# Designing a nanobody against an AraC/XylS-type domain

The target is an HTH araC/xylS-type domain-containing protein from Actinomycetes.

Target sequence: MQPVVVCGTCELPAGAWMKEPATLAPLLEWINERLGEPVTVESLAAHAGISPRTLARRFADQLGTSPGQWLLAQRIATARDLLASSDLPLDAVARRVGLSSATNLRRRFLTIVGTTPGAYRRAFRDRS

Starting nanobody, numbered sequentially along its chain: EVQLVESGGGLVQAGGSLRLSCVASGIIYGGLIMAWYRQPPGNERDWVATILIGGPNYADSVKGRFTVSRDNAKNTLYLQMNSLEPEDTATYYCWDFHRNIWGQGTLVTVSS

Backbone model:
Amino acid sequence: MQPVVVCGTCELPAGAWMKEPATLAPLLEWINERLGEPVTVESLAAHAGISPRTLARRFADQLGTSPGQWLLAQRIATARDLLASSDLPLDAVARRVGLSSATNLRRRFLTIVGTTPGAYRRAFRDRS
Amino acid sequence: EVQLVESGGGLVQAGGSLRLSCVASGIIYGGLIMAWYRQPPGNERDWVATILIGGPNYADSVKGRFTVSRDNAKNTLYLQMNSLEPEDTATYYCWDFHRNIWGQGTLVTVSS
């Protein structure tokens, strides 16, 4: 019964606007609103009603990434947006995006973005 | 307001090449994960390539022929398509994972 979508106005199989066996779009939308919560790959899989192994396969097939890489990248992208648009201190930014600490945020941000959060914030302000 | 705009599509003969561009608008915008998808006529939208931390990943059907890259200074994602085949005919879309937004698409037609 689950993953089957019935569309009374369309003739395409379930997941017609996404790849079979099931769409990831609702899951992606659901988690993007909840990045600050204690979400893990296992809780994502549980929410989707599938095993972590199946989740990883669907992410690879439909999105070309792993659930873990995706989560980290989304958190850092959101942190980058917050740094550019607000004066929130780093520990508040980390908490908002679901990273454990300002120290963790600094480390991951430097690795992924290539600059420190402080330098990034200054660069955006100097561009205005 | 953030928008994605694809361009570079057109008609090309089999064996030819095209380079698609996806320009992201928005002053603070630059997605960390972006992807190309394609929708062949009468078919579902399929994943083509994703660029993320650590480099790109490709669908098996395009490996070795397509290359995704980006220029962060221009907020532009590229898809270089070489050795095109009629089966590559589709509307190509770029997608920003972070904001879950799609471009309007650019049509690629590969004739034999």
């Amino acid at each position: 019964m689950q993953p089957v979508v019935v569309c009374g106005t369309c003739e395409l199989p379930a997941g017609a606007w996404m790849k079979e066996p099931a769409t990831l779009a609702p899951l992606l939308e659901w988690i993007n609103e909840r990045l600050g919560e204690p979400v893990t790959v296992e809780s994502l899989a549980a929410h989707a009603g599938i095993s972590p192994r199946t989740l990883a396969r669907r992410f690879a097939d439909q999105l070309g990434t792993s659930p873990g890489q995706w989560l980290l990248a989304q958190r850092i992208a959101t942190a980058r947006d917050l740094l550019a648009s607000s004066d929130l201190p780093l520990d508040a930014v980390a908490r908002r995006v679901g990273l454990s600490s300002a120290t963790n945020l600094r480390r991951r941000f430097l690795t992924i973005v290539g600059t420190t959060p402080g330098a990034y914030r200054r660069a955006f302000r100097d561009r205005s | 307001e953030v928008q994605l705009v694809e361009s570079g599509g057109g008609l090309v003969q089999a064996g030819g090449s095209l380079r698609l561009s996806c320009v992201a608008s928005g002053i603070i915008y630059g997605g960390l994960i972006m992807a190309w998808y394609r929708q062949p006529p009468g078919n579902e939208r399929d994943w083509v390539a994703t660029i993320l931390i650590g480099g790109p990943n490709y669908a098996d059907s395009v490996k070795g022929r397509f290359t995704v890259s980006r220029d962060n200074a221009k907020n532009t994602l590229y898809l270089q398509m070489n050795s095109l085949e009629p089966e590559d005919t589709a509307t190509y879309y770029c997608w920003d994972f972070h904001r879950n937004i799609w471009g309007q698409g650019t049509l690629v037609t590969v004739s034999s």

All structures and binding effects here are computed predictions, and none comes from an experiment.

## Variant 1

What does tyrosine in place of the binder's Arg99, in CDR3, do?

Result: The edit is expected to help, and it enters the working design. Arginine forms a salt bridge with the target's Asp81, whereas tyrosine hydrogen-bonds to that residue and rests against it. Removing a positive charge near the target's Arg80 may also contribute. In CDR1, the binder's Ile28 gains contact with the target's Tyr120 and Arg127, and its Tyr29 with the target's Thr115.

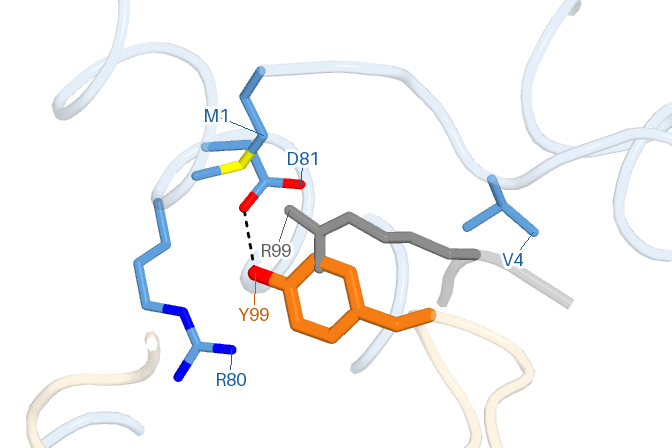
Tyrosine (orange, new) in place of Arg99 (gray, old), near the target's Arg80 and Asp81 (blue). In every panel, a dashed line is a polar contact in that particular model; the description keeps to bonds found in a majority of the models.

## Variant 2

How does the binder fare with glutamine in place of both Thr50 and Asn57, in CDR2?

Result: It is predicted to bind far worse. The original residues hydrogen-bond to the target's backbone at Leu63 and Gly64, respectively. The variant has no reliable placement on the target. Longer side chains may overshoot those backbone atoms, though neither edit can be blamed individually.

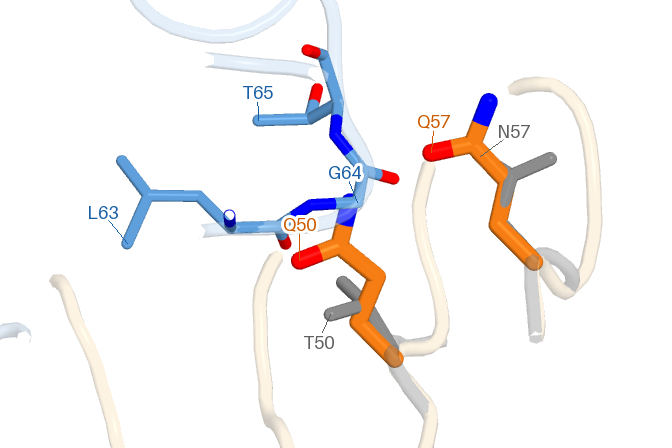
Glutamine in place of Thr50 and Asn57, overlaid on the earlier pose beside the target's Leu63, Gly64 and Thr65.

## Variant 3

What about asparagine in place of the binder's Leu32, in CDR1, with glycine in place of Asn100, in CDR3?

Result: The pair is expected to hurt greatly. Leucine lies against the target's Ile76, Ala77, Arg80 and Ile112, while asparagine makes only a hydrogen bond to Arg80. The binder shifts, and its Ile28 loses its contacts. A polar group probably suits this largely nonpolar patch poorly, but the glycine could matter too, although position 100 has no stable contact in either design.

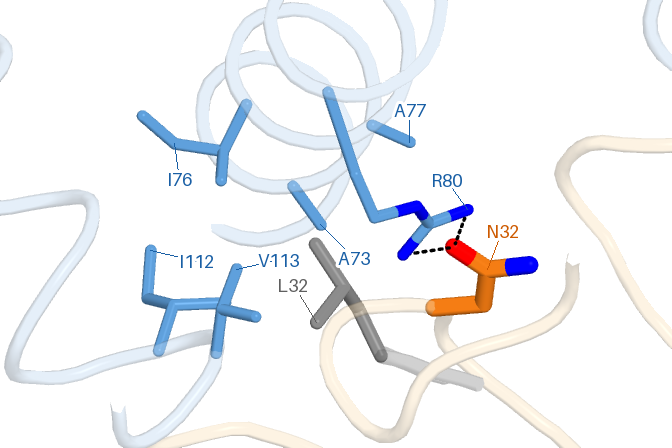
Asparagine in place of Leu32, near the target's Ile76, Ala77, Arg80 and Ile112.

## Variant 4

What follows from phenylalanine in place of the binder's His98, in CDR3?

Result: This variant is predicted to bind worse. Histidine hydrogen-bonds to the target's Gln74 and Asp81 while touching Ala77 and Thr78. Phenylalanine still meets Ala77, Thr78 and Asp81, but both hydrogen bonds disappear, suggesting that a ring alone is not enough.

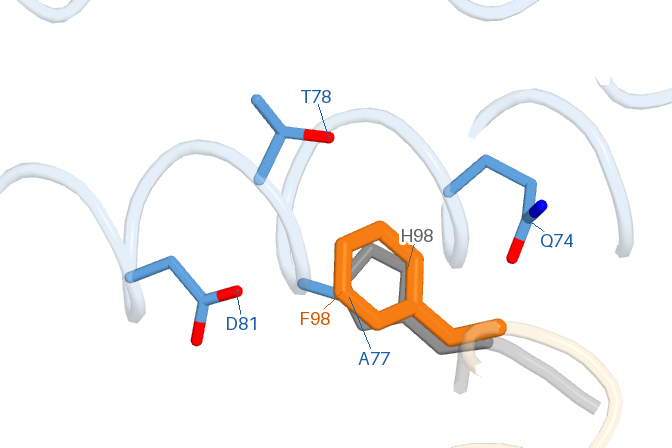
Phenylalanine in place of His98, with the target's Gln74, Ala77, Thr78 and Asp81.

## Variant 5

How does phenylalanine in place of the binder's Leu32 compare?

Result: Predicted binding is about the same, so leucine stays. The ring keeps leucine's contacts and adds the target's Ala73 and Val113, while hydrogen bonds to the target's Arg80 rearrange. Covering more surface brings no evident benefit here.

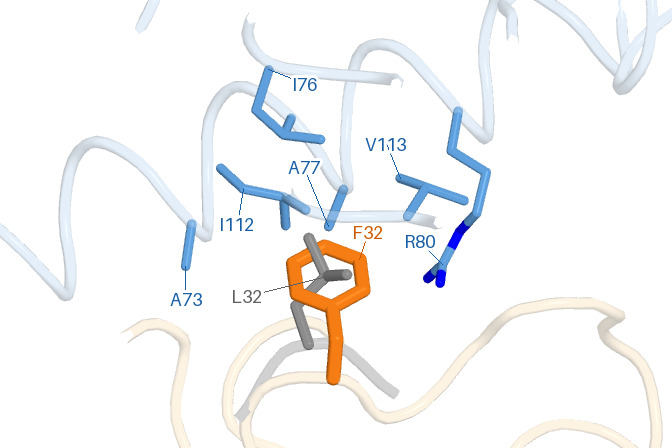
Phenylalanine in place of Leu32, near the target's Ala73, Ile76, Ile112 and Val113.

## Variant 6

What happens with phenylalanine in place of the binder's Ile28 and tryptophan in place of Phe97, in CDR3?

Result: The combination is predicted to bind much worse. Isoleucine touches the target's Tyr120, Phe124 and Arg127, but its replacement finds no lasting partner. At position 97, tryptophan keeps the target's Trp70 and trades Leu63 for Leu28 and Gln74. Either edit could be responsible.

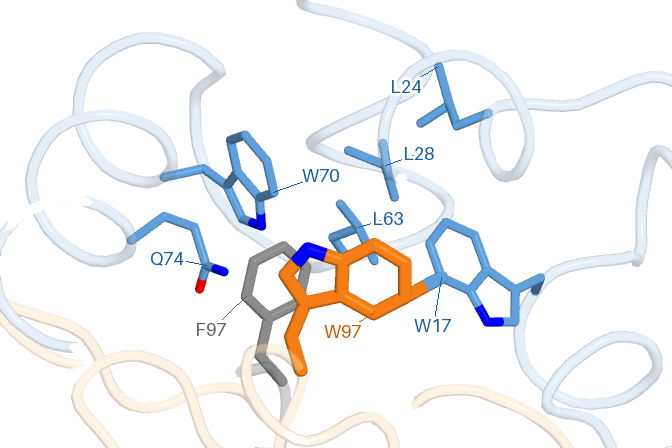
Tryptophan in place of Phe97, among the target's Leu28, Leu63, Trp70 and Gln74.

## Variant 7

What is the effect of isoleucine in place of the binder's His98?

Result: It is expected to hurt severely. Isoleucine touches the target's Gln74 and Ala77 but makes neither of histidine's hydrogen bonds. The binder's neighboring Tyr99 also loses the target's Asp81, so histidine may help position that part of the loop.

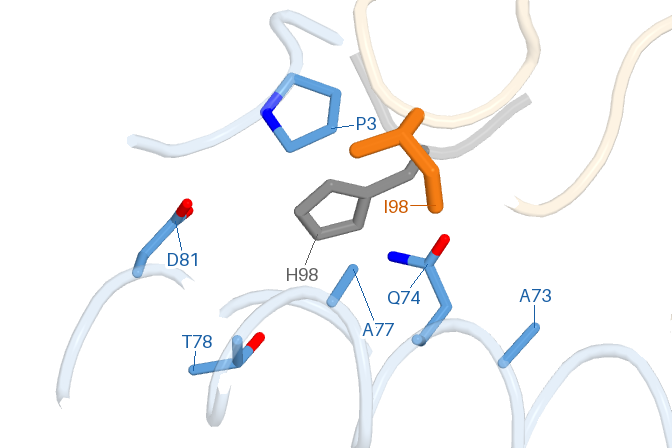
Isoleucine in place of His98, near the target's Gln74, Ala77, Thr78 and Asp81.

## Variant 8

And tryptophan in place of the binder's Phe97, on its own?

Result: The binder is predicted to bind worse. Tryptophan retains the target's Leu63 and Trp70 and adds Leu28, but the binder's Tyr99 no longer rests against the target's Asp81. The bulkier ring may disturb CDR3. The penalty is smaller than in variant 6, suggesting that phenylalanine at 28 adds a cost there.

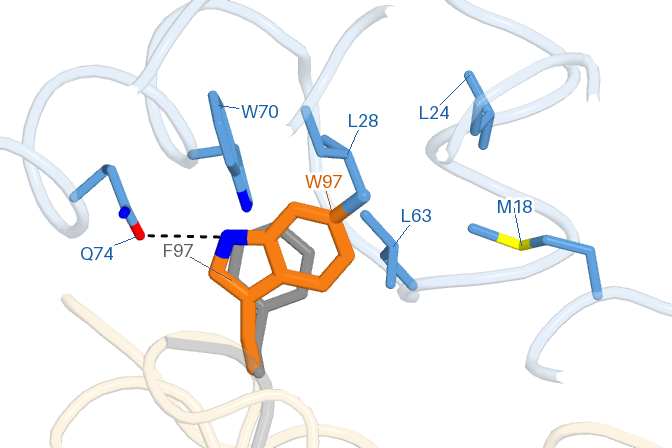
Tryptophan in place of Phe97, beside the target's Leu28, Leu63 and Trp70.

## Variant 9

Where does methionine in place of the binder's Phe97 lead?

Result: This edit is expected to help and is carried forward. Methionine keeps the target's Leu63, gives up Trp70 and gains a backbone hydrogen bond to Gln74. The binder's Ile33 also reaches the target's Thr65. A slimmer, flexible side chain plausibly lets the loop settle better than either ring does.

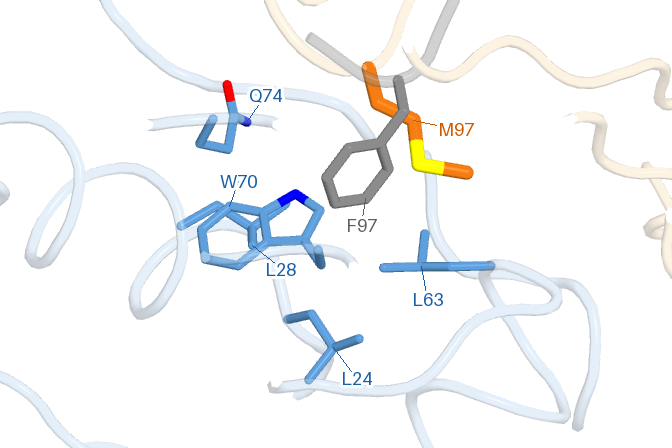
Methionine in place of Phe97, near the target's Leu63, Trp70 and Gln74.

## Variant 10

What does aspartate in place of the binder's His98 bring?

Result: The variant is predicted to bind far worse. Both hydrogen bonds are lost, and aspartate only grazes the target's Ala77 and Arg80. Its negative charge is probably unwelcome near the target's Asp81, so polarity alone does not seem to replace histidine.

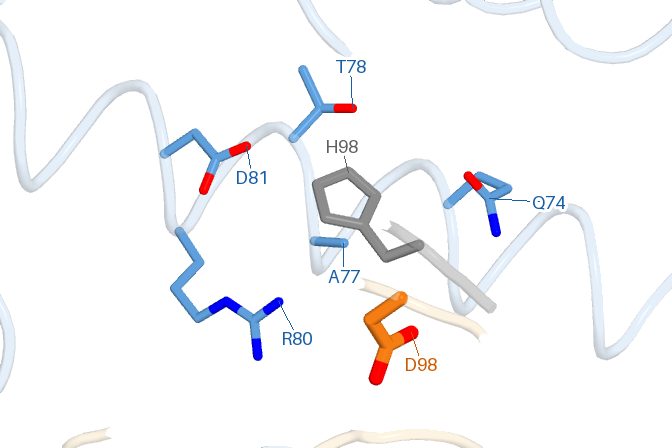
Aspartate in place of His98, near the target's Ala77, Arg80 and Asp81.

## Variant 11

What comes of lysine in place of the binder's Gly55, in CDR2?

Result: Predicted binding is essentially unchanged, and glycine remains. Neither residue consistently touches the target, which probably explains the tolerance, despite small contact changes at the binder's Ile33 and Leu52.

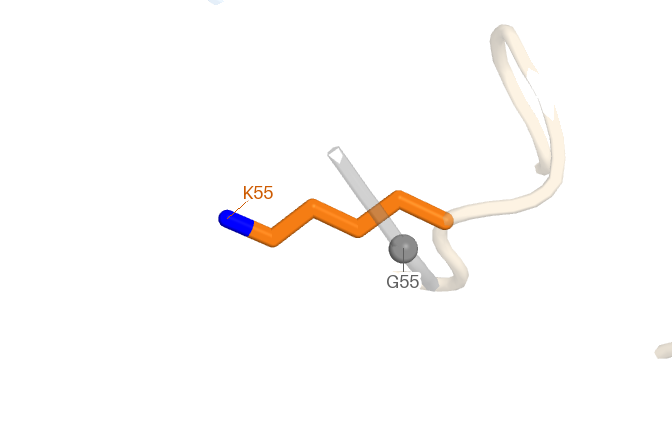
Lysine in place of Gly55, with no target residue close enough to draw.

## Variant 12

How does methionine in place of the binder's Ile28 perform?

Result: It is expected neither to help nor to hurt, so it is not kept. Both side chains lie against the target's Tyr120, Ala123, Phe124 and Arg127. The variant adds a backbone hydrogen bond to the target's Arg80, with no apparent payoff.

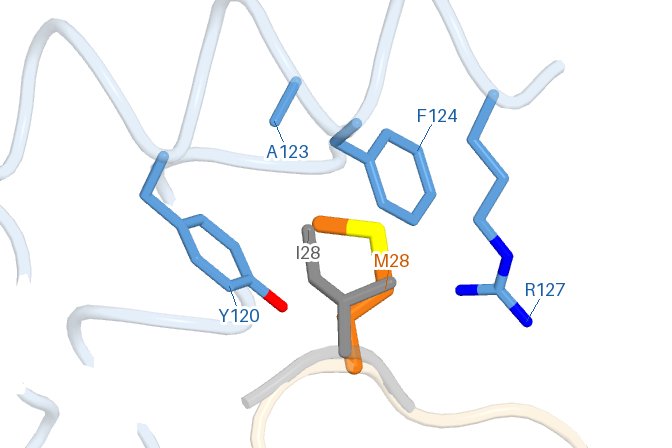
Methionine in place of Ile28, with the target's Tyr120, Ala123, Phe124 and Arg127.

## Variant 13

What about valine in place of the binder's Ile28, with tyrosine in place of Gly30, also in CDR1?

Result: The pair is predicted to bind about as well, and the working design stands. The binder shifts, and valine retains only the target's Phe124. Tyrosine preserves glycine's backbone hydrogen bond to the target's Arg80 and adds contact with Arg80 and Tyr120. Gains and losses may cancel.

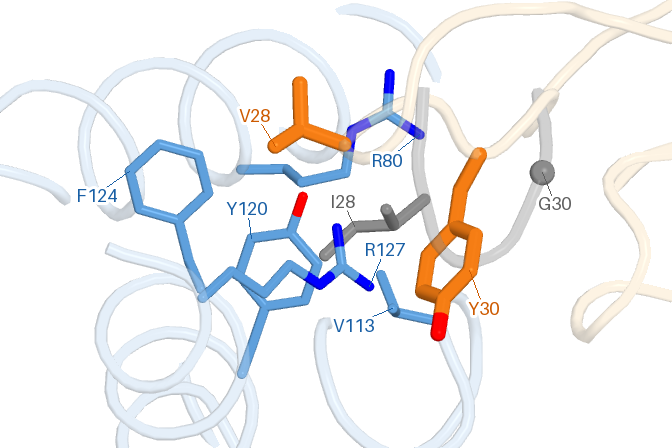
Valine in place of Ile28 and tyrosine in place of Gly30, with the old binder overlaid on the new pose near the target's Arg80, Tyr120 and Phe124.

## Variant 14

What happens with arginine in place of the binder's Tyr99 and serine in place of Asn100?

Result: Together they are expected to hurt. Arginine restores the salt bridge to the target's Asp81 but sits close to the like-charged Arg80. Serine loses the contact that asparagine now makes with the target's Val5. Repulsion would agree with variant 1, although the two edits cannot be separated here.

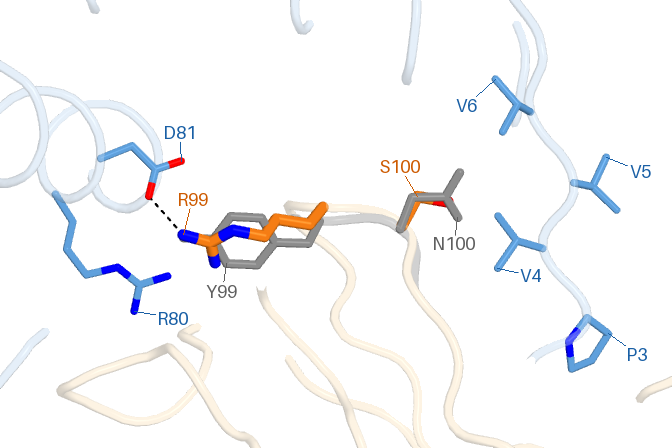
Arginine in place of Tyr99 and serine in place of Asn100, near the target's Val5, Arg80 and Asp81.

## Variant 15

How does the binder respond to valine in place of its Tyr29?

Result: It is predicted to bind worse. Tyrosine spans the target's Val113, Thr115 and Tyr120, while valine holds none of them. The binder shifts and loses contacts at its Ile28 and Leu32, suggesting that the long aromatic side chain steadies CDR1.

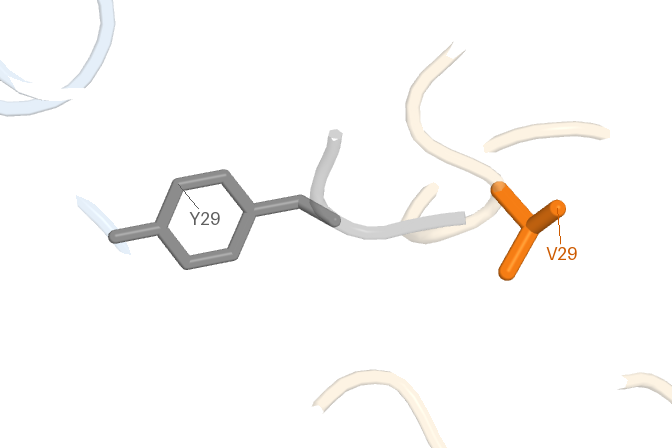
Valine in place of Tyr29, with the old binder overlaid on the new pose and no target residue close enough to draw.

## Variant 16

What does serine in place of the binder's Gly26, in CDR1, change?

Result: Predicted binding stays about level, and the edit is left out. Glycine only brushes the target's Arg127, and serine has no regular contact. The binder's Ile28 loses the target's Tyr120 and Arg127, so those contacts appear dispensable here.

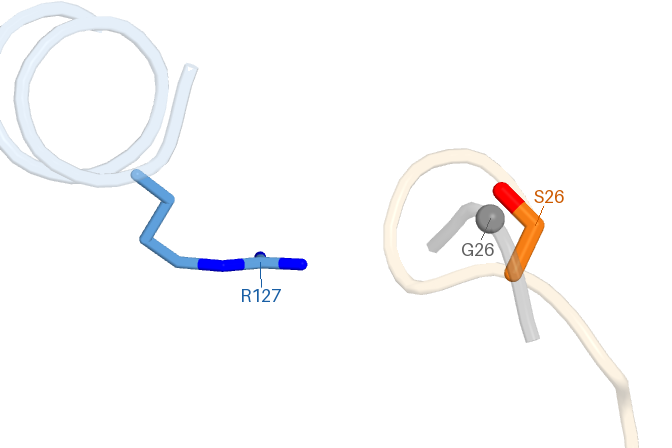
Serine in place of Gly26, near the target's Arg127.

## Variant 17

What is the outcome of aspartate in place of the binder's Thr50?

Result: The edit is expected to hurt badly. Threonine hydrogen-bonds to the backbone of the target's Leu63 and touches Gly64, whereas the variant cannot be placed with any certainty. Together with variant 2, this suggests a close fit that needs a small, neutral hydrogen-bonding group.

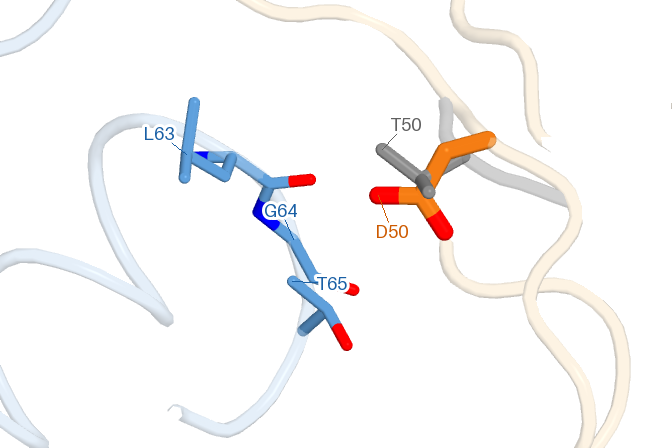
Aspartate in place of Thr50, overlaid on the earlier pose beside the target's Leu63, Gly64 and Thr65.

## Variant 18

What follows from valine in place of the binder's Leu32, with methionine in place of Trp95, in CDR3?

Result: This variant is predicted to bind better and becomes the working design. Valine touches only the target's Ala73 and Ala77, giving up Ile76, Arg80, Ile112 and Val113. Methionine loses tryptophan's contacts with the target's Trp17 and Leu63. As the binder shifts, its Trp47 gains the target's Gln62, and its Ile53 the target's Thr111. Smaller side chains may allow better seating, but the contacts do not clearly explain the gain, and neither edit can take sole credit.

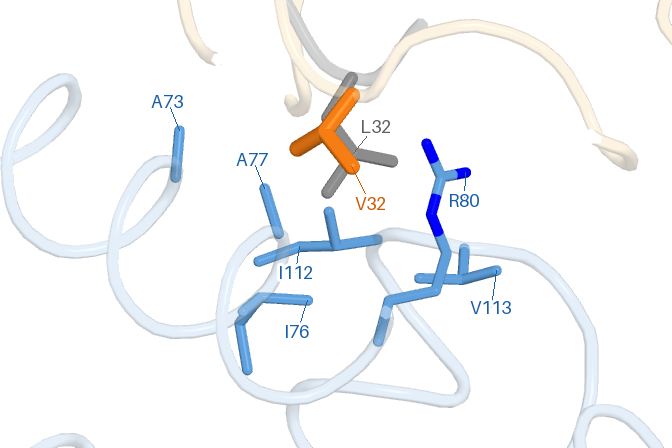
Valine in place of Leu32, near the target's Ala73, Ile76, Ala77 and Ile112.

## What this target wants from a binder

The best design is variant 18, which carries Val32, Met95, Met97 and Tyr99. It is predicted to bind far better than the starting nanobody, with a confidently modelled interface.

Final sequence: EVQLVESGGGLVQAGGSLRLSCVASGIIYGGVIMAWYRQPPGNERDWVATILIGGPNYADSVKGRFTVSRDNAKNTLYLQMNSLEPEDTATYYCMDMHYNIWGQGTLVTVSS

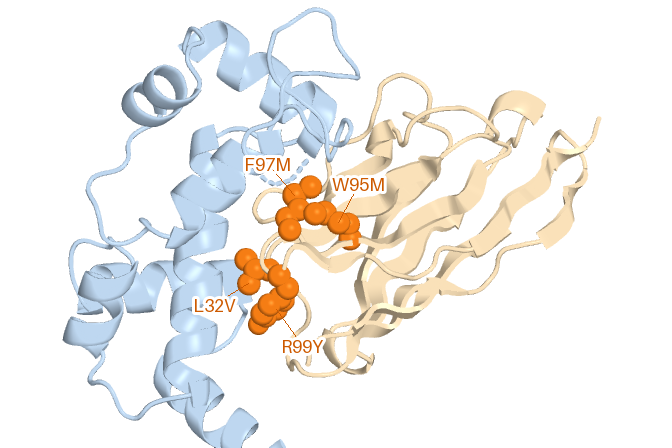
The final complex, with the target pale blue, the binder pale orange and the changed side chains as orange spheres.

In CDR3, the predictions favor histidine at 98, hydrogen-bonding to the target's Gln74 and Asp81, and neutral tyrosine at 99, beside the target's Arg80 and Asp81. At 97 they prefer flexible methionine against the target's Leu63.

Along the target's Gln62 to Gly64, they favor keeping the binder's small, neutral Thr50. The binder's Tyr37 and Asn57 also bond to this backbone, though neither is tested alone.

In CDR1, they favor tyrosine at 29 against the target's Val113, Thr115 and Tyr120, an aliphatic side chain at 28 near the target's Phe124, and a nonpolar one at 32. Valine at 32 is supported only together with methionine at 95.

The predictions argue against aspartate at 50, phenylalanine, isoleucine or aspartate at 98, tryptophan at 97, arginine at 99 and valine at 29. Overall, they appear to reward fit and well-placed hydrogen bonds more than added bulk.